# Reading the interface of a minibinder for a carrier domain

Our target is the carrier domain of nonribosomal peptide synthetase 13 from Aspergillus fumigatus: PMSDDNERRLQEIWAEVLQLPCEAIGREDSFLSLGGESLATMKMVALARRVGFMFAVTDVMNNTSLSTLARSRHLITEQA

We start from this 92-residue minibinder: GLLLFVRYIQLVAAQVLEPDEARAVRRALDEAARENGMTDGDEPTEESIRALYAHLRRAVPPDIALMFFQFMLWVRPNMSESEIRREVRRLQ

Here is the predicted structure of the unmutated complex.
């Protein structure tokens, strides 16, 4: 079960992109372990961005769990 | 090669961004490839990805530019040319 509101919101985003019921998405799952792939990851990051959640694409691609991603929201910083 | 890599990034942008944003990404990457003399005989490198990113930063909001920079950095070591070609075929 999800432990806070950010985890629930991320679970809903993952469910939409992966076309899974929310019940299939646990807080210890990674996006890739649930069948996500590179395009789906970009769709997820883009969708989250529209609602104010900024995720590092590389964290998603490196199998970071839902719970860890929910805590790790970032402000976008420019690298020179 | 490098132009196939660029085409893949452009097709992904078309799938995930609003049309105006996707066109801006496409145009910026075309311009970067032209200005830097990129050919399909080249391979993607961190240097070429940084050149692509530099053009994106001028053309699209910073969060979109960063999103695609991070994606390019991941794709380079993790997808083979044959995998990229298959995805390009699927998406176009």
């Amino acid at each position: 079960p999800m432990s806070d509101d950010n985890e629930r919101r991320l679970q809903e985003i993952w469910a939409e992109v992966l076309q899974l019921p929310c019940e299939a998405i646990g807080r210890e799952d990674s996006f890739l372990s649930l069948g996500g792939e590179s395009l789906a990851t970009m769709k997820m990051v883009a969708l989250a961005r529209r609602v104010g959640f900024m995720f590092a694409v590389t964290d998603v691609m490196n199998n970071t769990s839902l719970s860890t991603l929910a805590r790790s929201r970032h402000l976008i910083t420019e690298q020179a | 090669g490098l132009l196939l890599f660029v085409r893949y990034i452009q097709l992904v942008a078309a799938q995930v961004l609003e049309p105006d944003e996707a066109r801006a990404v496409r145009r910026a990457l075309d311009e970067a490839a032209r200005e830097n003399g990129m050919t399909d005989g080249d391979e993607p490198t961190e240097e070429s990805i940084r050149a692509l990113y530099a053009h994106l930063r001028r053309a699209v909001p910073p969060d979109i530019a960063l999103m695609f920079f991070q994606f390019m950095l991941w794709v380079r070591p993790n997808m083979s040319e044959s995998e990229i070609r298959r995805e390009v075929r699927r998406l176009q």

The site is mostly helical. The target offers nonpolar side chains at Leu39, Met42, Val45 and Ala46, positive charges at Lys43, Arg49 and Arg50, and a neighbouring stretch from Ala56 to Met61. The binder meets it mainly with helix 1, including Val12 and Val16, and helix 4, from Asp63 to Trp74.

Every structure and every effect on binding that we discuss is inferred by computation, and none has been measured. Each candidate carries a few swaps in the binder and is compared with the parent sequence, the best design up to that point. Its swaps are kept only if it does better.

## 1. L66D/M67P

With L66D/M67P, predicted affinity falls. In helix 4, Met67 lies against the target's Met42, Val45 and Ala46, while proline reaches only Val45. Position 66 has no lasting contact either way. Binder Gln70 gains packing with target Val57, but binder Val16 loses its backbone hydrogen bond to target Arg50. Proline plausibly costs both nonpolar coverage and helix stability, though the aspartate may contribute.

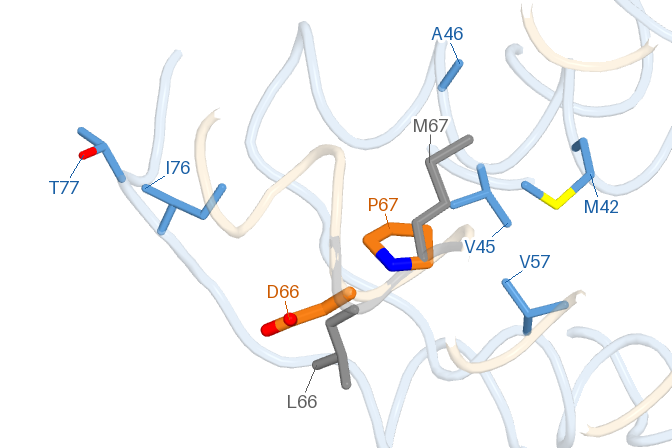
M67P and L66D near target Met42, Val45, Ala46 and Val57, with old side chains in gray, new ones in orange and target residues in blue. Each close-up shows one of several predicted models, with close polar atoms joined by dashes; only those that persist from model to model count as bonds in the text.

## 2. V16L/R57A

V16L/R57A brings a large predicted loss. Leucine at 16, in helix 1, keeps valine's contacts with target Met42, Lys43 and Arg50 but gives up Ala46, and binder Gln15 leaves target Leu39. The longer side chain may fit less snugly. Position 57, in helix 3, has no stable contact before or after, yet we cannot rule out an indirect effect.

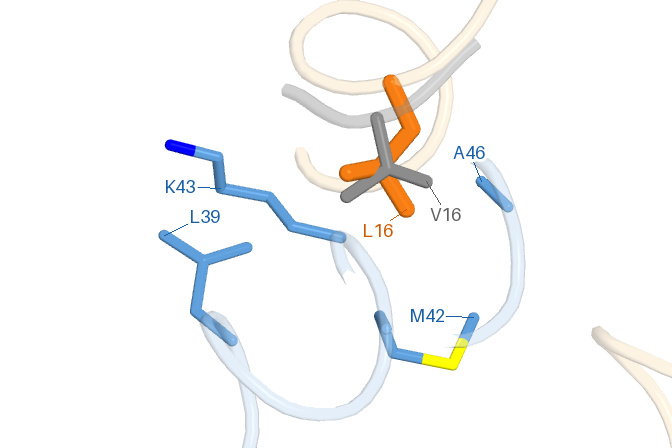
V16L beside target Leu39, Met42, Lys43 and Ala46.

## 3. R57L/M79N

For R57L/M79N, predicted affinity rises, and this becomes the parent sequence. Neither new residue holds a contact with the target, and the old loop residue Met79 only grazed target Ser38. The changes appear elsewhere: binder Trp74 gains target Leu32 and Thr41, and Gln70 packs against target Val57, while Gln15 loses target Leu39 and Phe71 loses target Met61. Perhaps helix 4 settles better, but the contacts cannot tell us which swap is responsible.

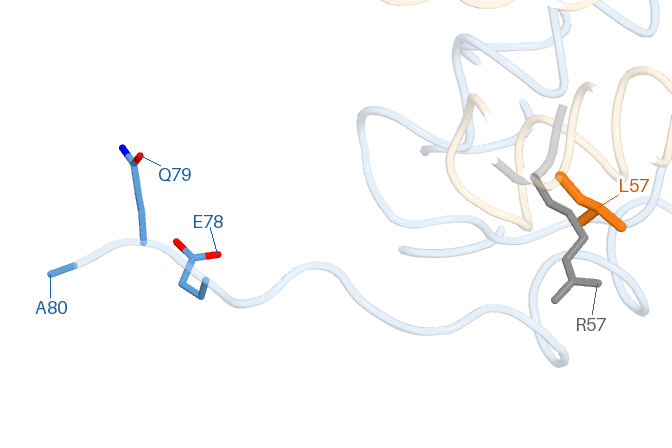
R57L with target Glu78, Gln79 and Ala80.

## 4. D63K/W74F

D63K/W74F lowers predicted affinity sharply. The binder takes a different pose. Asp63 had a salt bridge with target Arg49, a charge that lysine would repel, and Lys63 ends up just brushing target Met61. Trp74 spanned the target's Leu32, Ser38, Thr41, Val57 and Met61, whereas the smaller phenylalanine rests on Leu39. Helix 4 has probably lost a hold at each end.

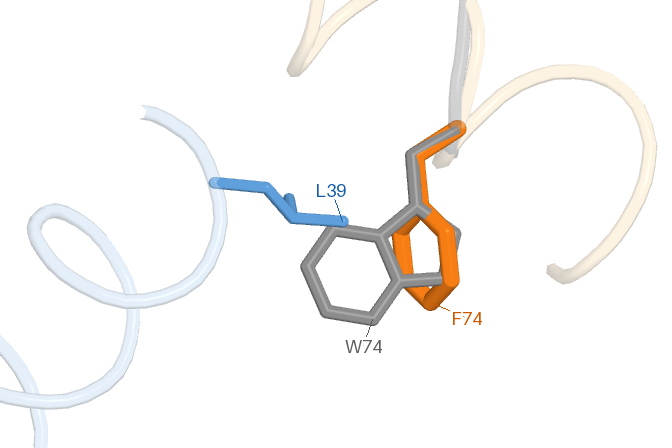
W74F and target Leu39, with parent and candidate superposed.

## 5. L17Y/I64N/F71Y

L17Y/I64N/F71Y gives a large predicted loss. Tyr71 keeps phenylalanine's packing and adds hydrogen bonds to the backbone of target Ser38 and Leu39. But Asn64 scarcely reaches target Arg49, which isoleucine packed against, and the salt bridge from binder Glu21 to that arginine disappears. Binder Asp63 also loses target Met54, and Trp74 loses target Val57. Loop position 17 stays peripheral. New hydrogen bonds, then, do not guarantee a better design.

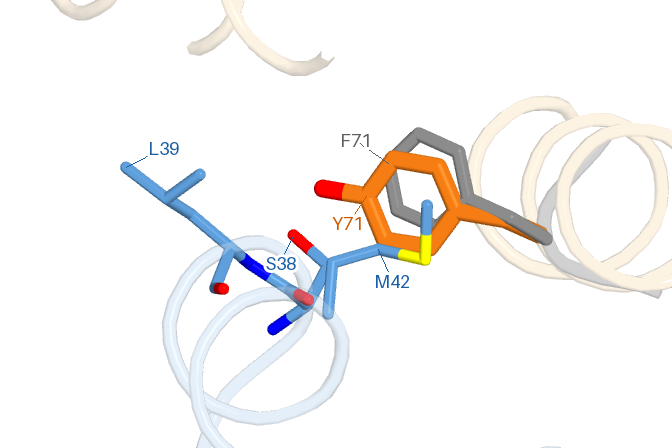
F71Y beside target Ser38, Leu39 and Met42.

## 6. Y8W/Q15V/E21H

Y8W/Q15V/E21H yields a predicted gain and takes over as the parent sequence. In helix 1, position 8 has no regular contact in this parent or the candidate, and Val15 only grazes target Lys43. In helix 2, His21 gives up glutamate's salt bridge to target Arg49, and elsewhere binder Asp63 loses target Met54. These contacts do not explain the improvement, though they show that the Glu21 bridge is dispensable in this combination.

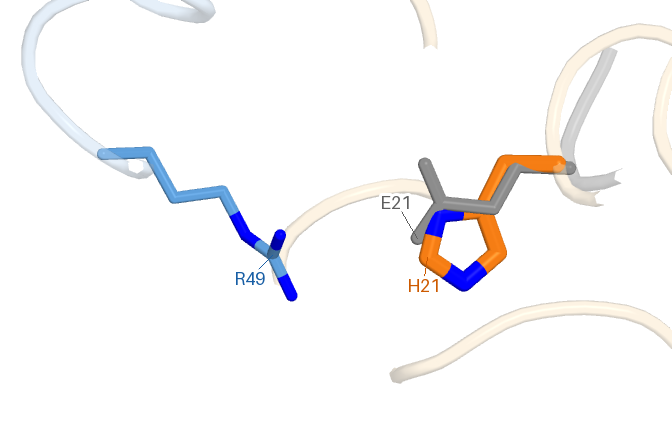
E21H and target Arg49.

## 7. I64Q/Q70H

Predicted affinity falls steeply with I64Q/Q70H. No reliable pose emerges, so we reason from the parent. There, Gln70 packs against target Val57 and Thr58 and hydrogen-bonds to their backbone, a geometry that a histidine ring may not reproduce. Glutamine at 64 also puts a polar group where isoleucine met target Arg49.

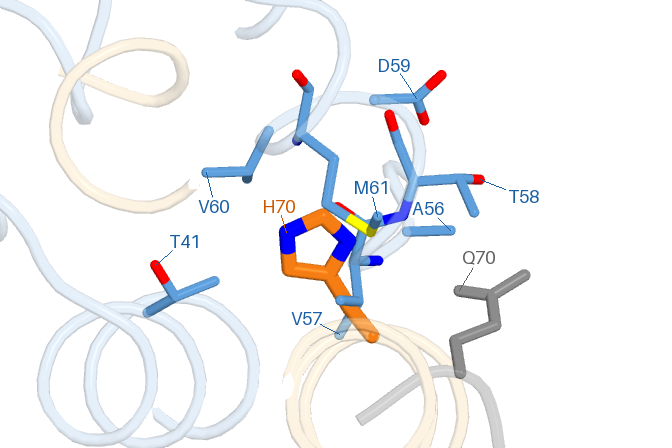
Q70H near target Ala56, Val57 and Thr58, superposed on the parent's pose.

## 8. V6I/E18P/M67P

V6I/E18P/M67P produces a large predicted loss. The model cannot place this binder with confidence. Val6 had no lasting contact, and Glu18, in a loop, only skimmed target Arg50. Proline at 67 is again the natural suspect, since it removes methionine's reach across target Met42, Val45 and Ala46. This loss is deeper than in the first candidate, but both the parent and the accompanying swaps differ.

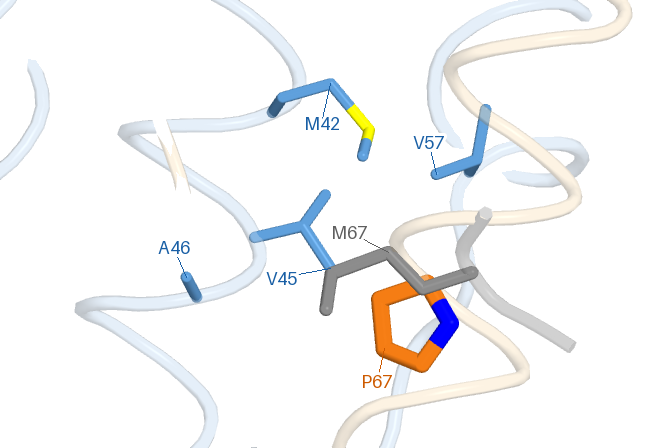
M67P with target Met42, Val45, Ala46 and Val57, superposed on the parent's pose.

## 9. E18P/D63G/R90K

With E18P/D63G/R90K, predicted affinity drops a long way. The pose is uncertain. Glycine cannot make Asp63's salt bridge to target Arg49, and it tends to loosen helices. Glu18 and Arg90, the latter in helix 5, had only glancing contacts with target Arg50 and Leu39, respectively, although proline could also reshape the loop at 18.

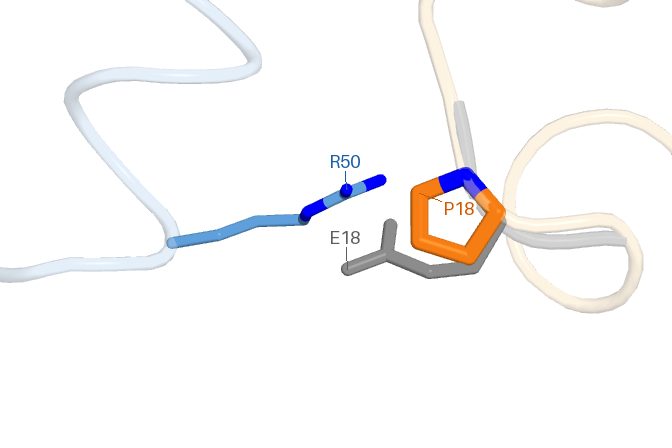
E18P beside target Arg50, superposed on the parent's pose.

## 10. F68Y/Q70W

F68Y/Q70W comes with a heavy predicted loss. We get no dependable pose. Phe68 rested on target Met42, a nonpolar partner with little to offer tyrosine's hydroxyl. At 70, a bulky indole replaces the amide that bonded to the backbone of target Val57 and Thr58. Either change could spoil the fit.

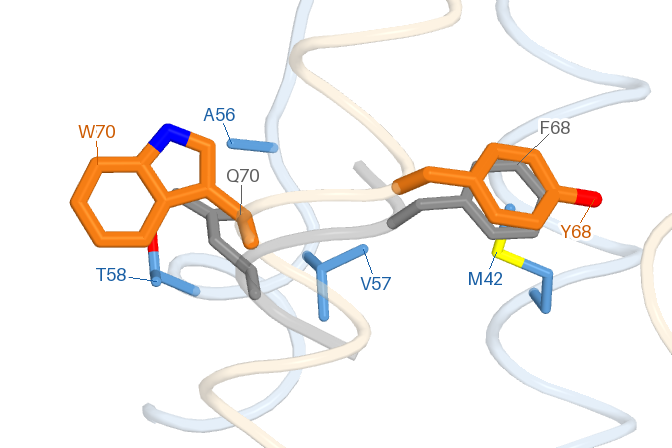
Q70W and F68Y with target Met42, Ala56, Val57 and Thr58.

## 11. E18R/D63E/I64L

E18R/D63E/I64L sends predicted affinity far down. No convincing pose remains, even though two of the swaps look conservative. Glutamate keeps Asp63's charge but is longer, and leucine keeps Ile64's nonpolar character but branches differently. Both positions faced target Arg49, so exact shape may matter there. Arg18 also brings a positive charge near target Arg50.

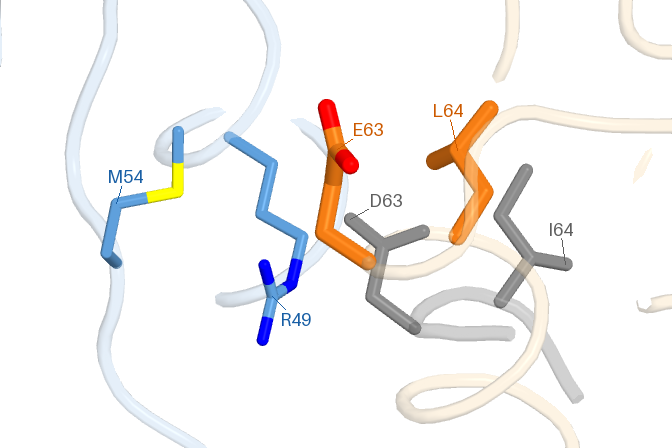
D63E and I64L with target Arg49 and Met54.

## 12. V15K/P61E/F71R

The predicted loss for V15K/P61E/F71R is large. The binder finds no well-defined position. Phe71 lay against target Ser38 and Met42, and arginine would put a charge into that snug, partly nonpolar spot. Val15 and the loop residue Pro61 were marginal contacts, although lysine at 15 could repel target Lys43.

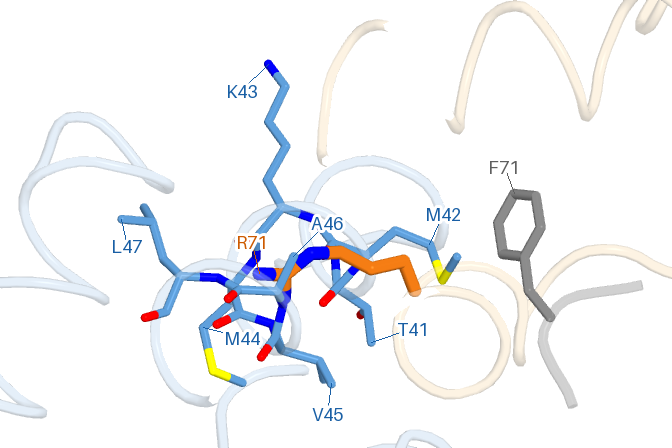
F71R near target Thr41, Met42 and Lys43, superposed on the parent's pose.

## 13. I64D/M67L/W74R

Under I64D/M67L/W74R, predicted affinity falls sharply. The model offers no trustworthy pose. Aspartate might seem a good partner for target Arg49, but it removes Ile64's packing. Leucine has less reach than Met67, and arginine replaces Trp74's broad ring with a flexible, charged chain. With helix 4 altered all along its face, we cannot apportion the blame.

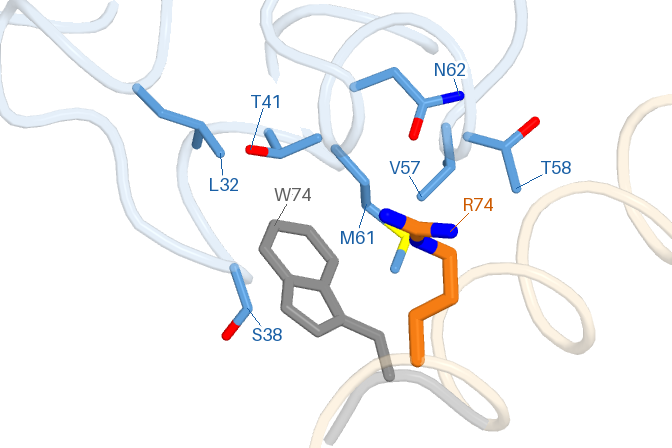
W74R among target Leu32, Ser38, Thr41, Val57 and Met61, superposed on the parent's pose.

## 14. D63S/R90W

D63S/R90W leads to a large predicted loss. The binder adopts another pose, in which Trp90 packs against the target's Met42, Lys43, Ala46 and Leu47, with a backbone hydrogen bond to Arg50. Arg90 had hardly reached the target at all. Meanwhile Ser63 lacks the salt bridge to target Arg49 and only brushes target Met61. One well-connected residue apparently cannot make up for the original arrangement.

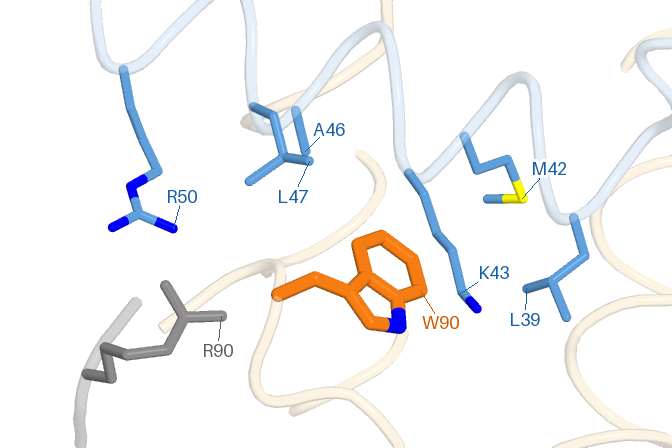
R90W with target Met42, Lys43, Ala46, Leu47 and Arg50, with parent and candidate superposed.

## 15. Q70E/W74Y

Q70E/W74Y cuts predicted affinity substantially. Glutamate resembles Gln70 in shape but normally cannot donate a hydrogen bond, and the bonds to the backbone of target Val57 and Thr58 vanish. Tyrosine retains only target Met61 from Trp74's wide patch. Binder Asp63 and Ile64 also stop packing against target Arg49, suggesting that the disturbance runs along helix 4.

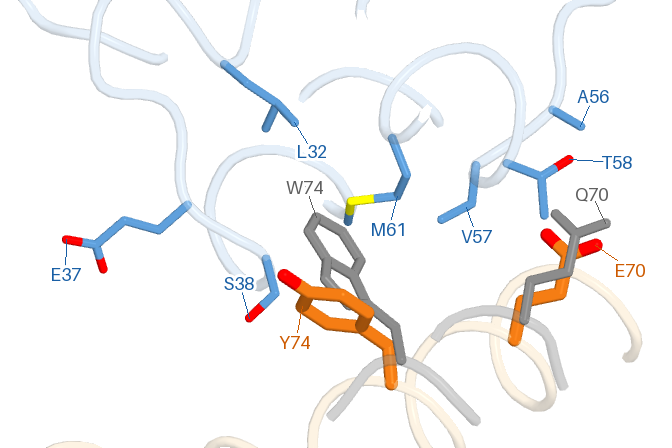
W74Y and Q70E with target Leu32, Ser38, Val57, Thr58 and Met61.

## 16. P61L/Q70N/F71L

For P61L/Q70N/F71L we see a steep predicted loss. The pose is unresolved. Asparagine keeps Gln70's amide on a shorter stem, perhaps too short to reach the target backbone. Leucine offers target Ser38 and Met42 less surface than Phe71 did. Pro61 made only slight contact with target Arg49, but may help shape the loop before helix 4.

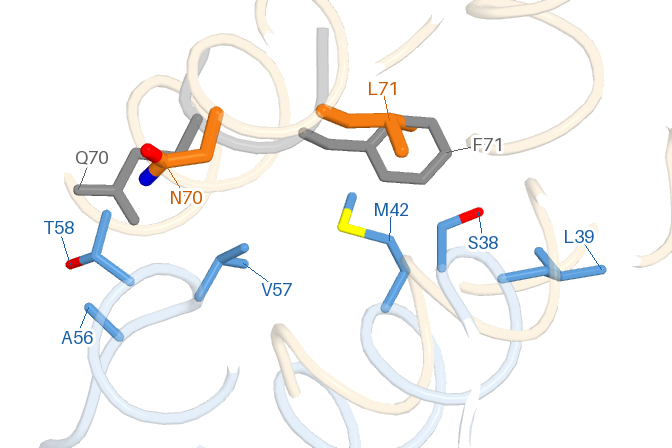
Q70N and F71L with target Ser38, Met42, Val57 and Thr58, superposed on the parent's pose.

## 17. D63E/M67F/L91F

Predicted affinity is much lower with D63E/M67F/L91F. No pose is reliable. A rigid phenyl ring may not follow the target's Met42, Val45 and Ala46 as flexible Met67 does, and glutamate again lengthens the partner of target Arg49. Leu91, in helix 5, was only at the edge of target Leu39.

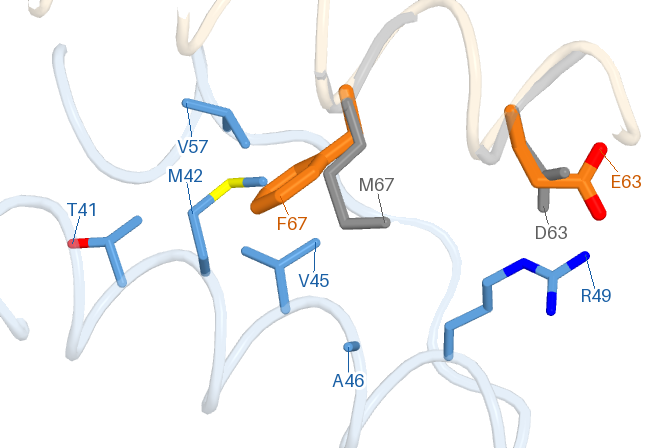
M67F and D63E with target Met42, Val45, Ala46 and Arg49, superposed on the parent's pose.

## 18. R90M/L91I

R90M/L91I results in a large predicted loss. Both positions only grazed target Leu39 in the parent. Now Ile91 packs against it, Met90 has no lasting contact, and binder Gln70 loses its hydrogen bond to the backbone of target Thr58. These modest changes do not readily account for so large an effect.

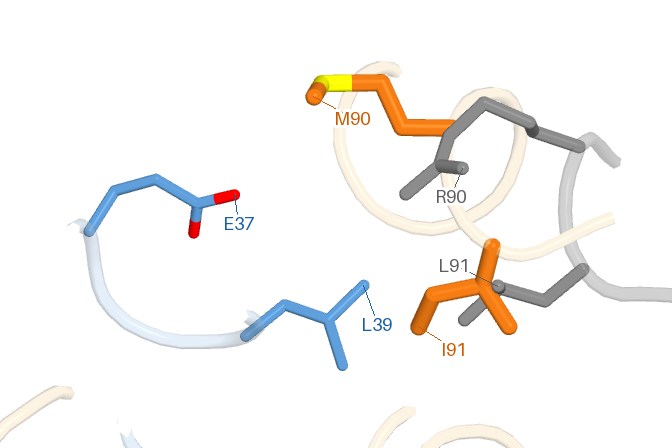
L91I and R90M with target Glu37 and Leu39.

## 19. E18S/D63E/F71W

With E18S/D63E/F71W, predicted affinity falls markedly. The binder's placement is uncertain. Tryptophan may be too large for Phe71's place against target Ser38 and Met42. Glu18 was peripheral, but glutamate at 63 has accompanied a large predicted loss each time it has appeared, so the ring need not be the cause.

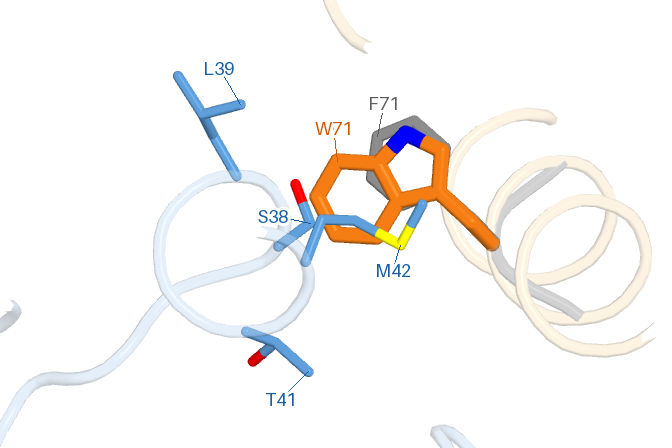
F71W with target Ser38, Leu39, Thr41 and Met42, superposed on the parent's pose.

## What this target asks of a binder

The best design is candidate 6, carrying Y8W/Q15V/E21H/R57L/M79N: GLLLFVRWIQLVAAVVLEPDHARAVRRALDEAARENGMTDGDEPTEESIRALYAHLLRAVPPDIALMFFQFMLWVRPNNSESEIRREVRRLQ

Its predicted affinity is far above that of the starting design, and its interface is modelled with confidence. None of the retained swaps holds a firm contact with the target, so their benefit is probably indirect.

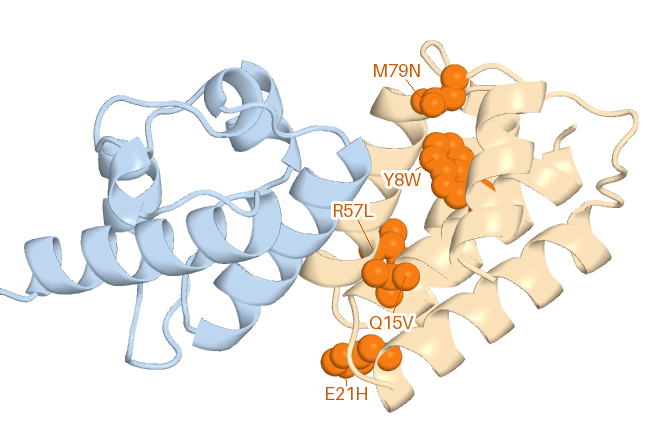
The final complex, with the target in pale blue, the binder in pale orange and side chains that differ from the start as orange spheres.

The predictions favor a nonpolar cluster around target Met42: compact valines at binder positions 12 and 16, a flexible methionine at 67, and phenylalanines at 68 and 71. At one end of helix 4, they favor a short acid, Asp63, and a branched nonpolar residue, Ile64, against target Arg49. Toward the other end, they favor the amide of Gln70 for the backbone of target Val57 and Thr58, and the broad ring of Trp74 for target Leu32, Ser38, Thr41, Val57 and Met61.

Swaps always came in groups, and Val12 was never varied, so these preferences are inferences. Within that limit, the predictions argue against proline in helix 4, against removing or reversing the charge at 63, and against polar replacements for the nonpolar contacts. They also favor keeping the exact size and shape of these side chains, since even candidates with close substitutes fared much worse.